# Minibinder design against a ribonuclease H-like protein

The target is a polynucleotidyl transferase of the ribonuclease H-like superfamily, from Brassicaceae.

Target sequence: MSTSTVETGYGGRIRVTVARNDRDITSEVRTFLCNKENANKIIGLDTERSVVGGDSEYPPESKLVILELSDGQNCLIIPLPYVQGNKLPVSLTNFLNLPDFTFTGVGINKALKMLKSECGLTCKNAVDIGPSSPIYEDWDNDSLTEDQINLAAANAYLAFKVGNLIREAMY

Starting binder sequence: SEEEEYVDFIERAAKVFLEKGLSDEELVRKLLEAVKEVKESGNVTEDDVFELSEGLFAVIIDYLKNQ

Modelled complex:
């Protein structure tokens, strides 16, 4: 488990965990569930993508390489595809489908379609706060740099903050 | 349509900011005017949604910078 502290640039400092196995993911989900500072039970959700393929025969494709979640104090970063060779843990699936949590993010509807298609993940209560940019950044989940971790964490944190600020506009 | 749903959400979010006084009122009102113009056009495009979304994020960033 790789853990660091990140200044988000949006006025928050968060503990960031890069989790590559079931145990670490499950541990961080429990942290989200027990976070009393997240009174509104809002989780910021974002994804990062890379461009793969693209040769004389096929156009390039966009693939998910990171899933990031934040509750305002913590950020869970999950590199994709999940390298443990198994499905993502049931603890994460159950968490994403809890009725009392709301998952907010920029372009989250598109991200969730890709998460379902590529990872079998679904999310019960999601609110999309705006479309994602059509421009994709080229990310590599094998060698995440400190700058990439910081950016992913800041993106999830921003999604969390926006969700809290405009919760009256949500169902 | 999906575009119309995004515009409706942006409008609701901007109204929250206006009612709560969270950001510069002039900035929020400019966003609401842009929303009105897009809705009155009768043809909401993806470019319209991206422009309005950028306006909403400008409102949000204004709030976050002034905390």
């Amino acid at each position: 488990m790789s853990t660091s502290t990140v200044e988000t640039g949006y006025g928050g400092r968060i503990r960031v965990t890069v989790a590559r196995n079931d145990r670490d993911i499950t541990s961080e989900v429990r942290t989200f569930l027990c976070n009393k500072e997240n009174a509104n039970k809002i989780i910021g959700l974002d994804t990062e993508r890379s461009v793969v393929g693209g040769d004389s025969e096929y156009p390039p494709e966009s693939k998910l390489v990171i899933l990031e979640l934040s509750d305002g104090q913590n950020c869970l970063i999950i590199p994709l595809p999940y390298v443990q060779g198994n499905k993502l843990p049931v603890s994460l699936t159950n968490f994403l489908n809890l009725p009392d949590f709301t998952f907010t993010g920029v372009g989250i509807n598109k991200a969730l379609k890709m998460l379902k298609s590529e990872c079998g993940l679904t999310c019960k209560n999601a609110v999309d706060i705006g479309p994602s940019s059509p421009i994709y950044e080229d990310w590599d989940n094998d060698s995440l740099t400190e700058d990439q971790i910081n950016l992913a964490a800041a993106n999830a944190y921003l999604a969390f903050k926006v969700g809290n600020l405009i919760r009256e506009a949500m169902y | 349509s999906e575009e119309e749903e995004y515009v409706d959400f942006i409008e609701r979010a901007a109204k929250v900011f206006l009612e709560k006084g969270l950001s510069d009122e002039e900035l929020v009102r400019k966003l609401l005017e842009a929303v009105k113009e897009v809705k009155e056009s009768g043809n909401v495009t993806e470019d319209d949604v991206f422009e309005l979304s950028e306006g909403l994020f400008a409102v949000i960033i204004d709030y976050l910078k002034n905390q």

All structures and effects on binding described here are computed predictions, not laboratory measurements.

1. F9L scores above the starting design and becomes the running best. In helix 1 of the binder, Phe9 lies against the target's Ile129, Ile166, Ala169 and Met170, and leucine keeps all but Ile129. Elsewhere, binder Phe57 gains target Leu158, while binder Phe17 loses target Ile166. A smaller hydrophobic side chain appears sufficient for this nonpolar patch.

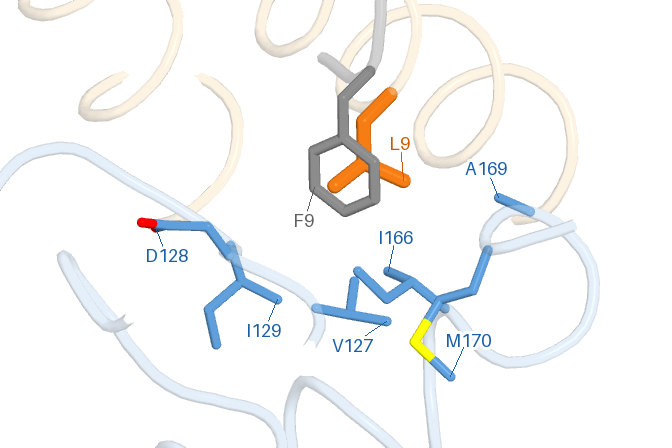
F9L, with the old side chain in gray, the new one in orange and target residues, including Ile129, Ile166, Ala169 and Met170, in blue. The close-ups each come from a single predicted structure, whose polar contacts are dashed; the text follows the consensus of the predictions, so the two can differ.

2. With R12M, the design scores far below the running best. Binder Arg12, in helix 1, rests against target Ala169 and hydrogen-bonds to its backbone. The methionine variant cannot be placed on the target with confidence, plausibly because this side chain has no donor for that bond.

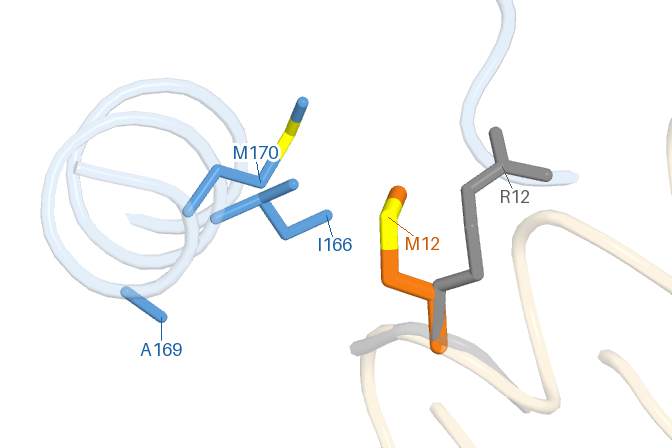
R12M beside target Ile166, Ala169 and Met170.

3. K20G scores far below the running best. The binder's Lys20 forms a salt bridge with target Glu168, and with glycine no reliable binding arrangement emerges. Glycine removes the charge and may also loosen helix 1, so either effect could be responsible.

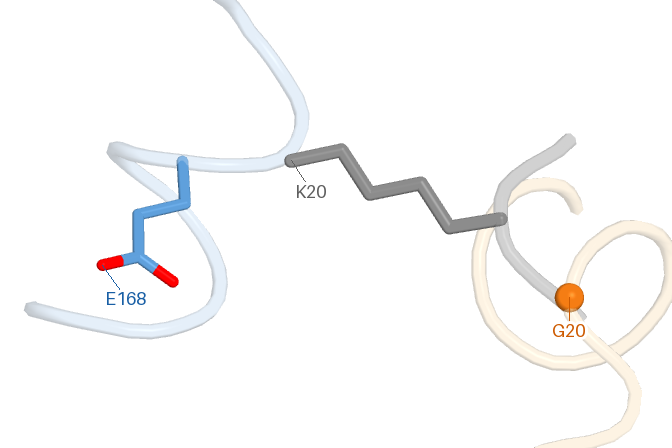
K20G with target Glu168.

4. Together, A13F and F50A score far below the running best. Before the changes, binder Ala13 in helix 1 touches target Ile166, and binder Phe50 in helix 3 touches target Pro131; afterwards, the binder's placement is uncertain. A ring may not fit at position 13, and alanine may leave a gap at position 50, but the effects cannot be separated.

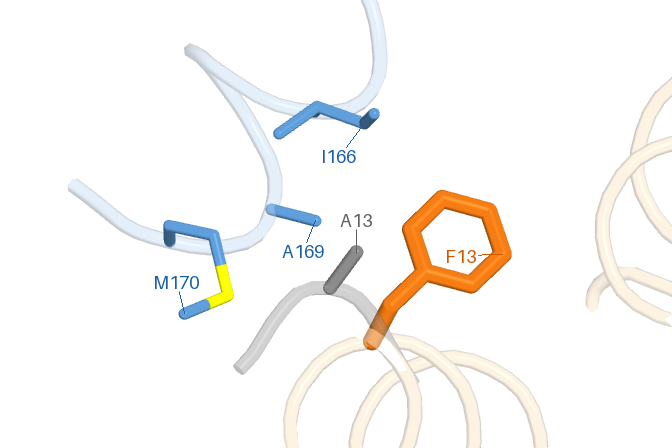
A13F near target Ile166, Ala169 and Met170.

5. The Y63F design scores below the running best. Either ring at this position in binder helix 3 leans on target Leu165, so the contacts do not explain the drop. Tyrosine's hydroxyl may suit a partly exposed site, and Tyr63 stays.

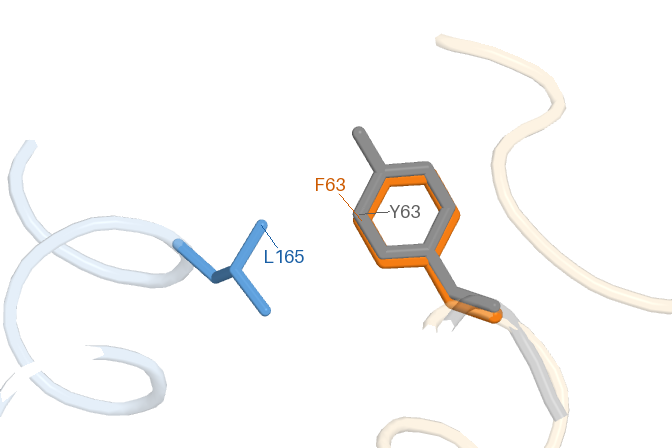
Y63F next to target Leu165.

6. Combining R12N with L64A gives a design that scores far below the running best. The modelled complex is too uncertain to assign new contacts. Asparagine is probably too short to reproduce the bond from binder Arg12 to the backbone of target Ala169. In helix 3, alanine removes most of the side chain that binder Leu64 lays against target Tyr10. Either loss could account for the result.

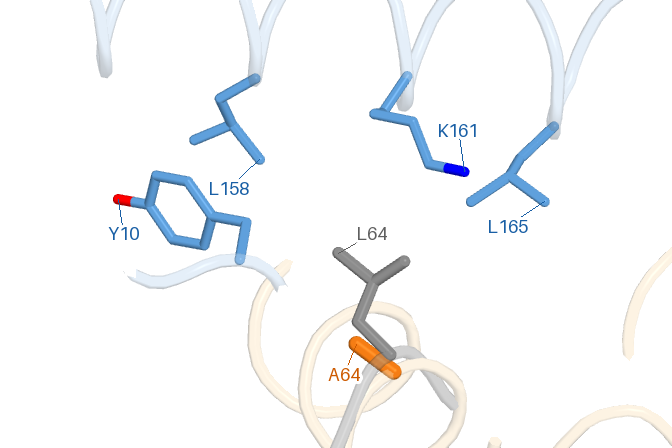
L64A, laid onto the earlier design's pose, with target Tyr10, Leu158, Lys161 and Leu165.

7. R12V scores far below the running best and leaves the binding mode unresolved. Valine's side chain cannot hydrogen-bond to the backbone of target Ala169, and its branching suits helices poorly. Since the helix-friendly methionine also fares badly, the likelier shared cause is the loss of arginine's long reach and polar tip.

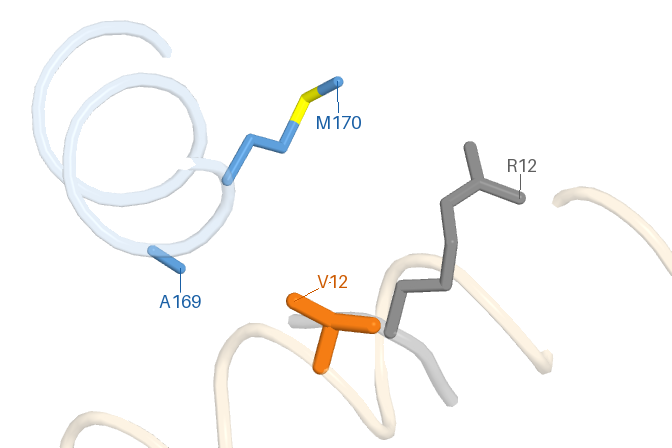
R12V beside target Ala169 and Met170.

8. The pair V16I and Y63V scores far below the running best, with no dependable model of the complex. Binder Val16, in helix 1, only grazes target Leu165, Glu168 and Ala169, whereas binder Tyr63 sits against that same leucine. Valine at 63 may fall short of it, or isoleucine at 16 may crowd the interface; neither change is tested alone.

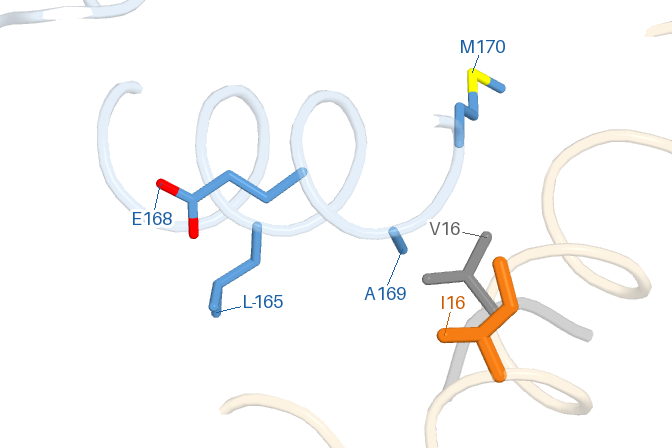
V16I with target Leu165, Glu168, Ala169 and Met170.

9. With A34K and E54D, the design scores far above the running best, and both changes are carried forward. Neither binder position, 34 in helix 2 or 54 in helix 3, has a consistent target contact before or after. However, binder Tyr6 now reaches target Pro131, and binder Leu64 adds target Lys161 and Leu165. The benefit may be indirect, through how the helices settle, and cannot be assigned to either change.

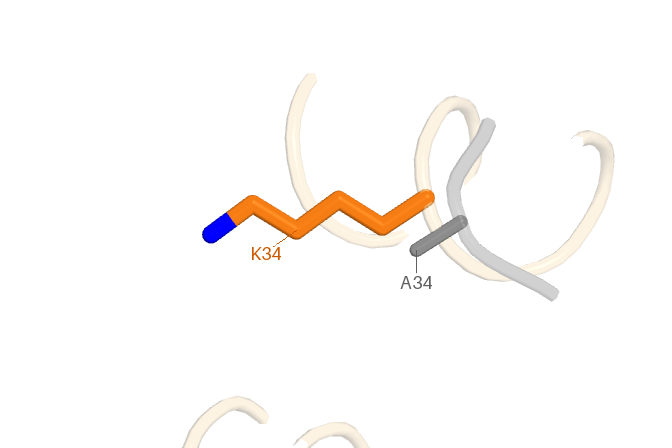
A34K, with no target residue close enough to draw.

10. A13P scores far below the running best. Binder Ala13 sits against target Ile166, while the proline variant finds no well-defined position on the target. Proline lacks the backbone amide hydrogen that a helix needs, so it probably distorts helix 1 right beside binder Arg12.

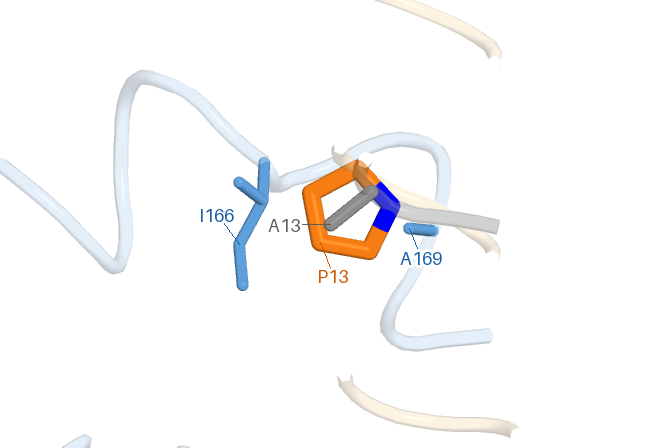
A13P, laid onto the earlier design's pose, with target Ile166 and Ala169.

11. The V59I design scores above the running best and replaces it. Neither side chain at this site in binder helix 3 stays in touch with the target, so the contacts offer no explanation. Isoleucine may improve the binder's own packing or helix stability.

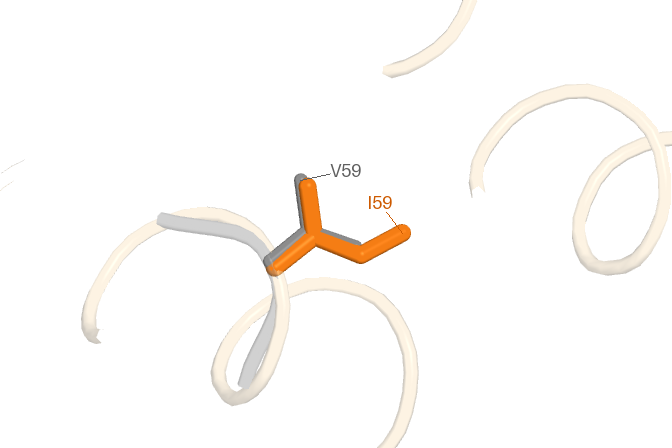
V59I, with no target residue near enough to show.

12. S23G and N66S together score above the running best, and both are kept. Binder position 23 is in a loop and position 66 is near the end of helix 3, and neither engages the target steadily in either design. Glycine might ease the turn, but the contacts do not reveal which change helps or why.

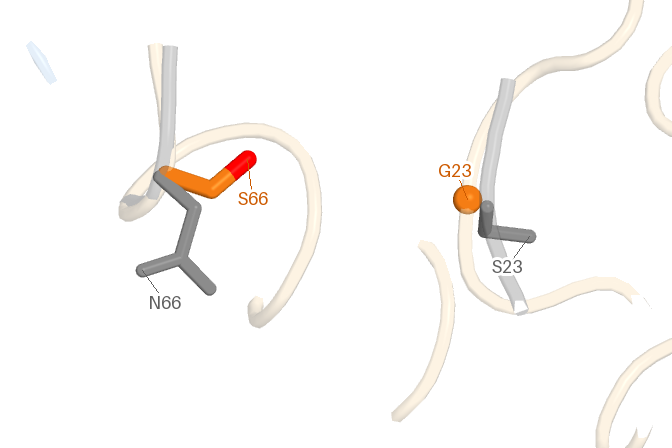
S23G and N66S, with no target residue within drawing range.

13. Y6R with F57L scores below the running best. In helix 1, binder Tyr6 hydrogen-bonds to target Asp128 and lies against it, Gly130 and Pro131. Arginine trades this for a salt bridge to Asp128 and a hydrogen bond to the Gly130 backbone. In helix 3, binder Phe57 spans target Val106, Ile129, Leu158 and Val162, of which leucine retains only Val106. Binder Leu9 gains target Met170 and binder Lys65 gains target Tyr10, but binder Val49 and Ser53 lose target Pro131, and binder Phe50 loses target Ser133. The new polar bonds seem not to repay the lost packing, though each change's share is unknown.

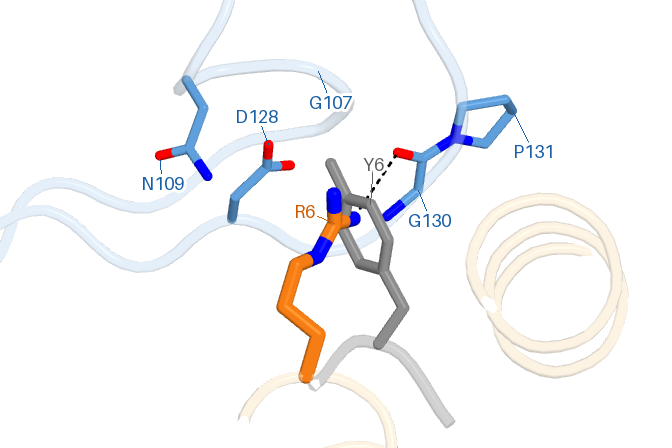
Y6R among target Gly107, Asn109, Asp128, Gly130 and Pro131.

14. A design carrying Y6T and R12D scores far below the running best, and its docking is uncertain. Threonine is probably too small to cover target Asp128, Gly130 and Pro131 as binder Tyr6 does. Aspartate reverses the charge of binder Arg12 and cannot donate its hydrogen bond to target Ala169. Designs 2 and 7 suggest that losing the arginine could be enough.

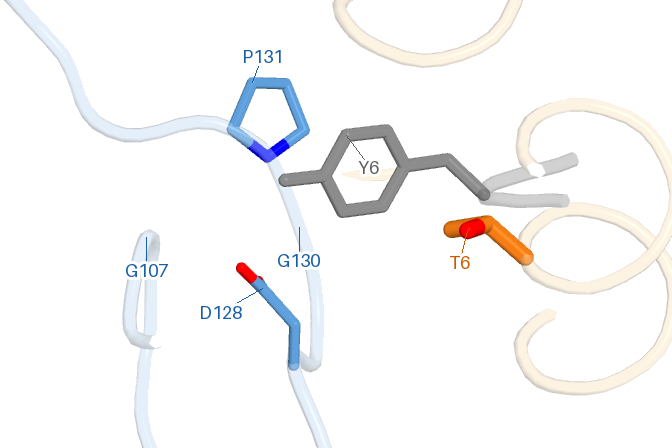
Y6T with target Gly107, Asp128, Gly130 and Pro131.

15. L9F plus F50Y scores about level with the running best, and neither is adopted. Binder Leu9 at this stage touches target Ile129 and Ala169, and phenylalanine adds Ile166 and Met170. Binder Tyr50 keeps target Pro131 but swaps packing against Ser132 and Ser133 for a hydrogen bond to the Ser132 backbone. Binder Val16 gains target Glu168 and binder Phe17 gains target Ile166, while binder Lys20 comes near the like charge of target Arg167. Gains and costs may cancel.

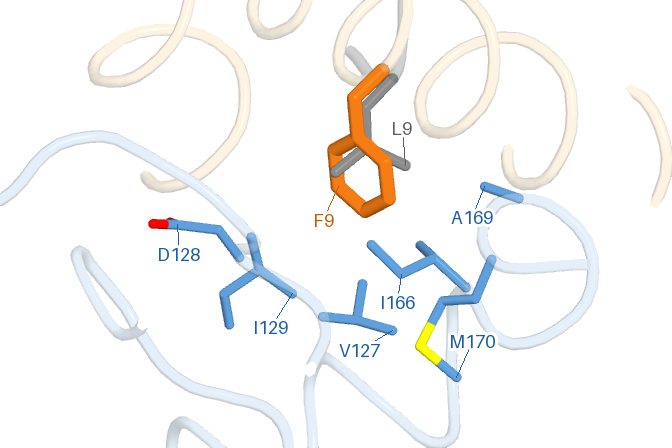
L9F near target Ile129, Ile166, Ala169 and Met170.

16. F50R scores roughly even with the running best, so binder Phe50 stays. Arginine preserves the contact with target Pro131 and hydrogen-bonds to the backbone of target Ser132, in place of the ring's packing against Ser132 and Ser133. This target loop seems to accept either a ring or a long polar side chain.

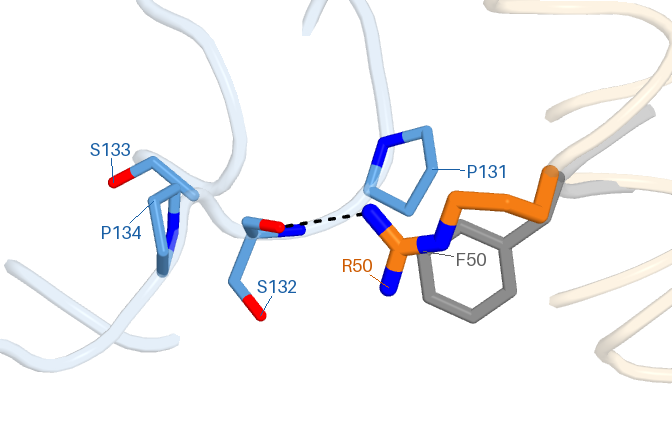
F50R beside target Pro131, Ser132, Ser133 and Pro134.

The best overall is design 12, which carries F9L, S23G, A34K, E54D, V59I and N66S. It scores far above the starting design, and its interface is predicted with confidence.

Final binder sequence: SEEEEYVDLIERAAKVFLEKGLGDEELVRKLLEKVKEVKESGNVTEDDVFELSDGLFAIIIDYLKSQ

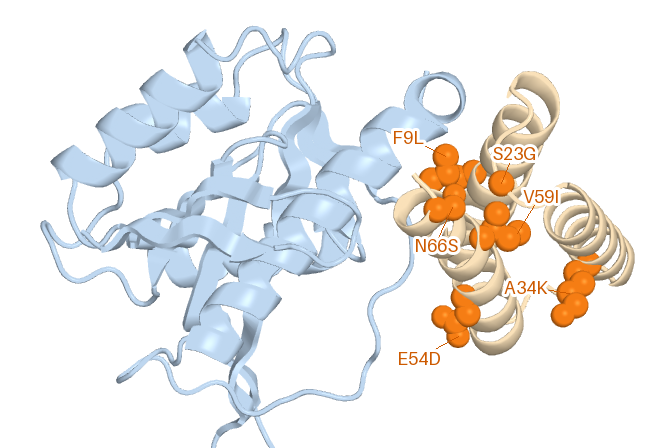
The whole final complex, with the target in pale blue, the binder in pale orange and the side chains that differ from the start as orange spheres.

The predictions favor a binder that meets this target with helices 1 and 3, combining hydrophobic packing with long polar side chains. The clearest preferences are for binder Arg12, bonded to the backbone of target Ala169, and binder Lys20, paired with target Glu168. Binder position 63, against target Leu165, does better with tyrosine than with phenylalanine.

Paired changes suggest, less firmly, keeping the binder's Tyr6 over target Asp128, its Phe57 in the hydrophobic patch around target Ile129 and Val162, its Leu64 against target Tyr10, and its small Ala13 against target Ile166. Binder position 9 accepts leucine or phenylalanine, with leucine ahead when compared alone. Position 50 accepts phenylalanine, arginine and probably tyrosine, all of which reach target Pro131.

The predictions disfavor proline or glycine at the helix 1 contacts tested, any of the tried replacements for Arg12, and designs that shrink the large side chains of helix 3. Extra contacts alone do not ensure better predicted binding, and most of the retained changes lie away from the interface, where they may support the residues already in contact.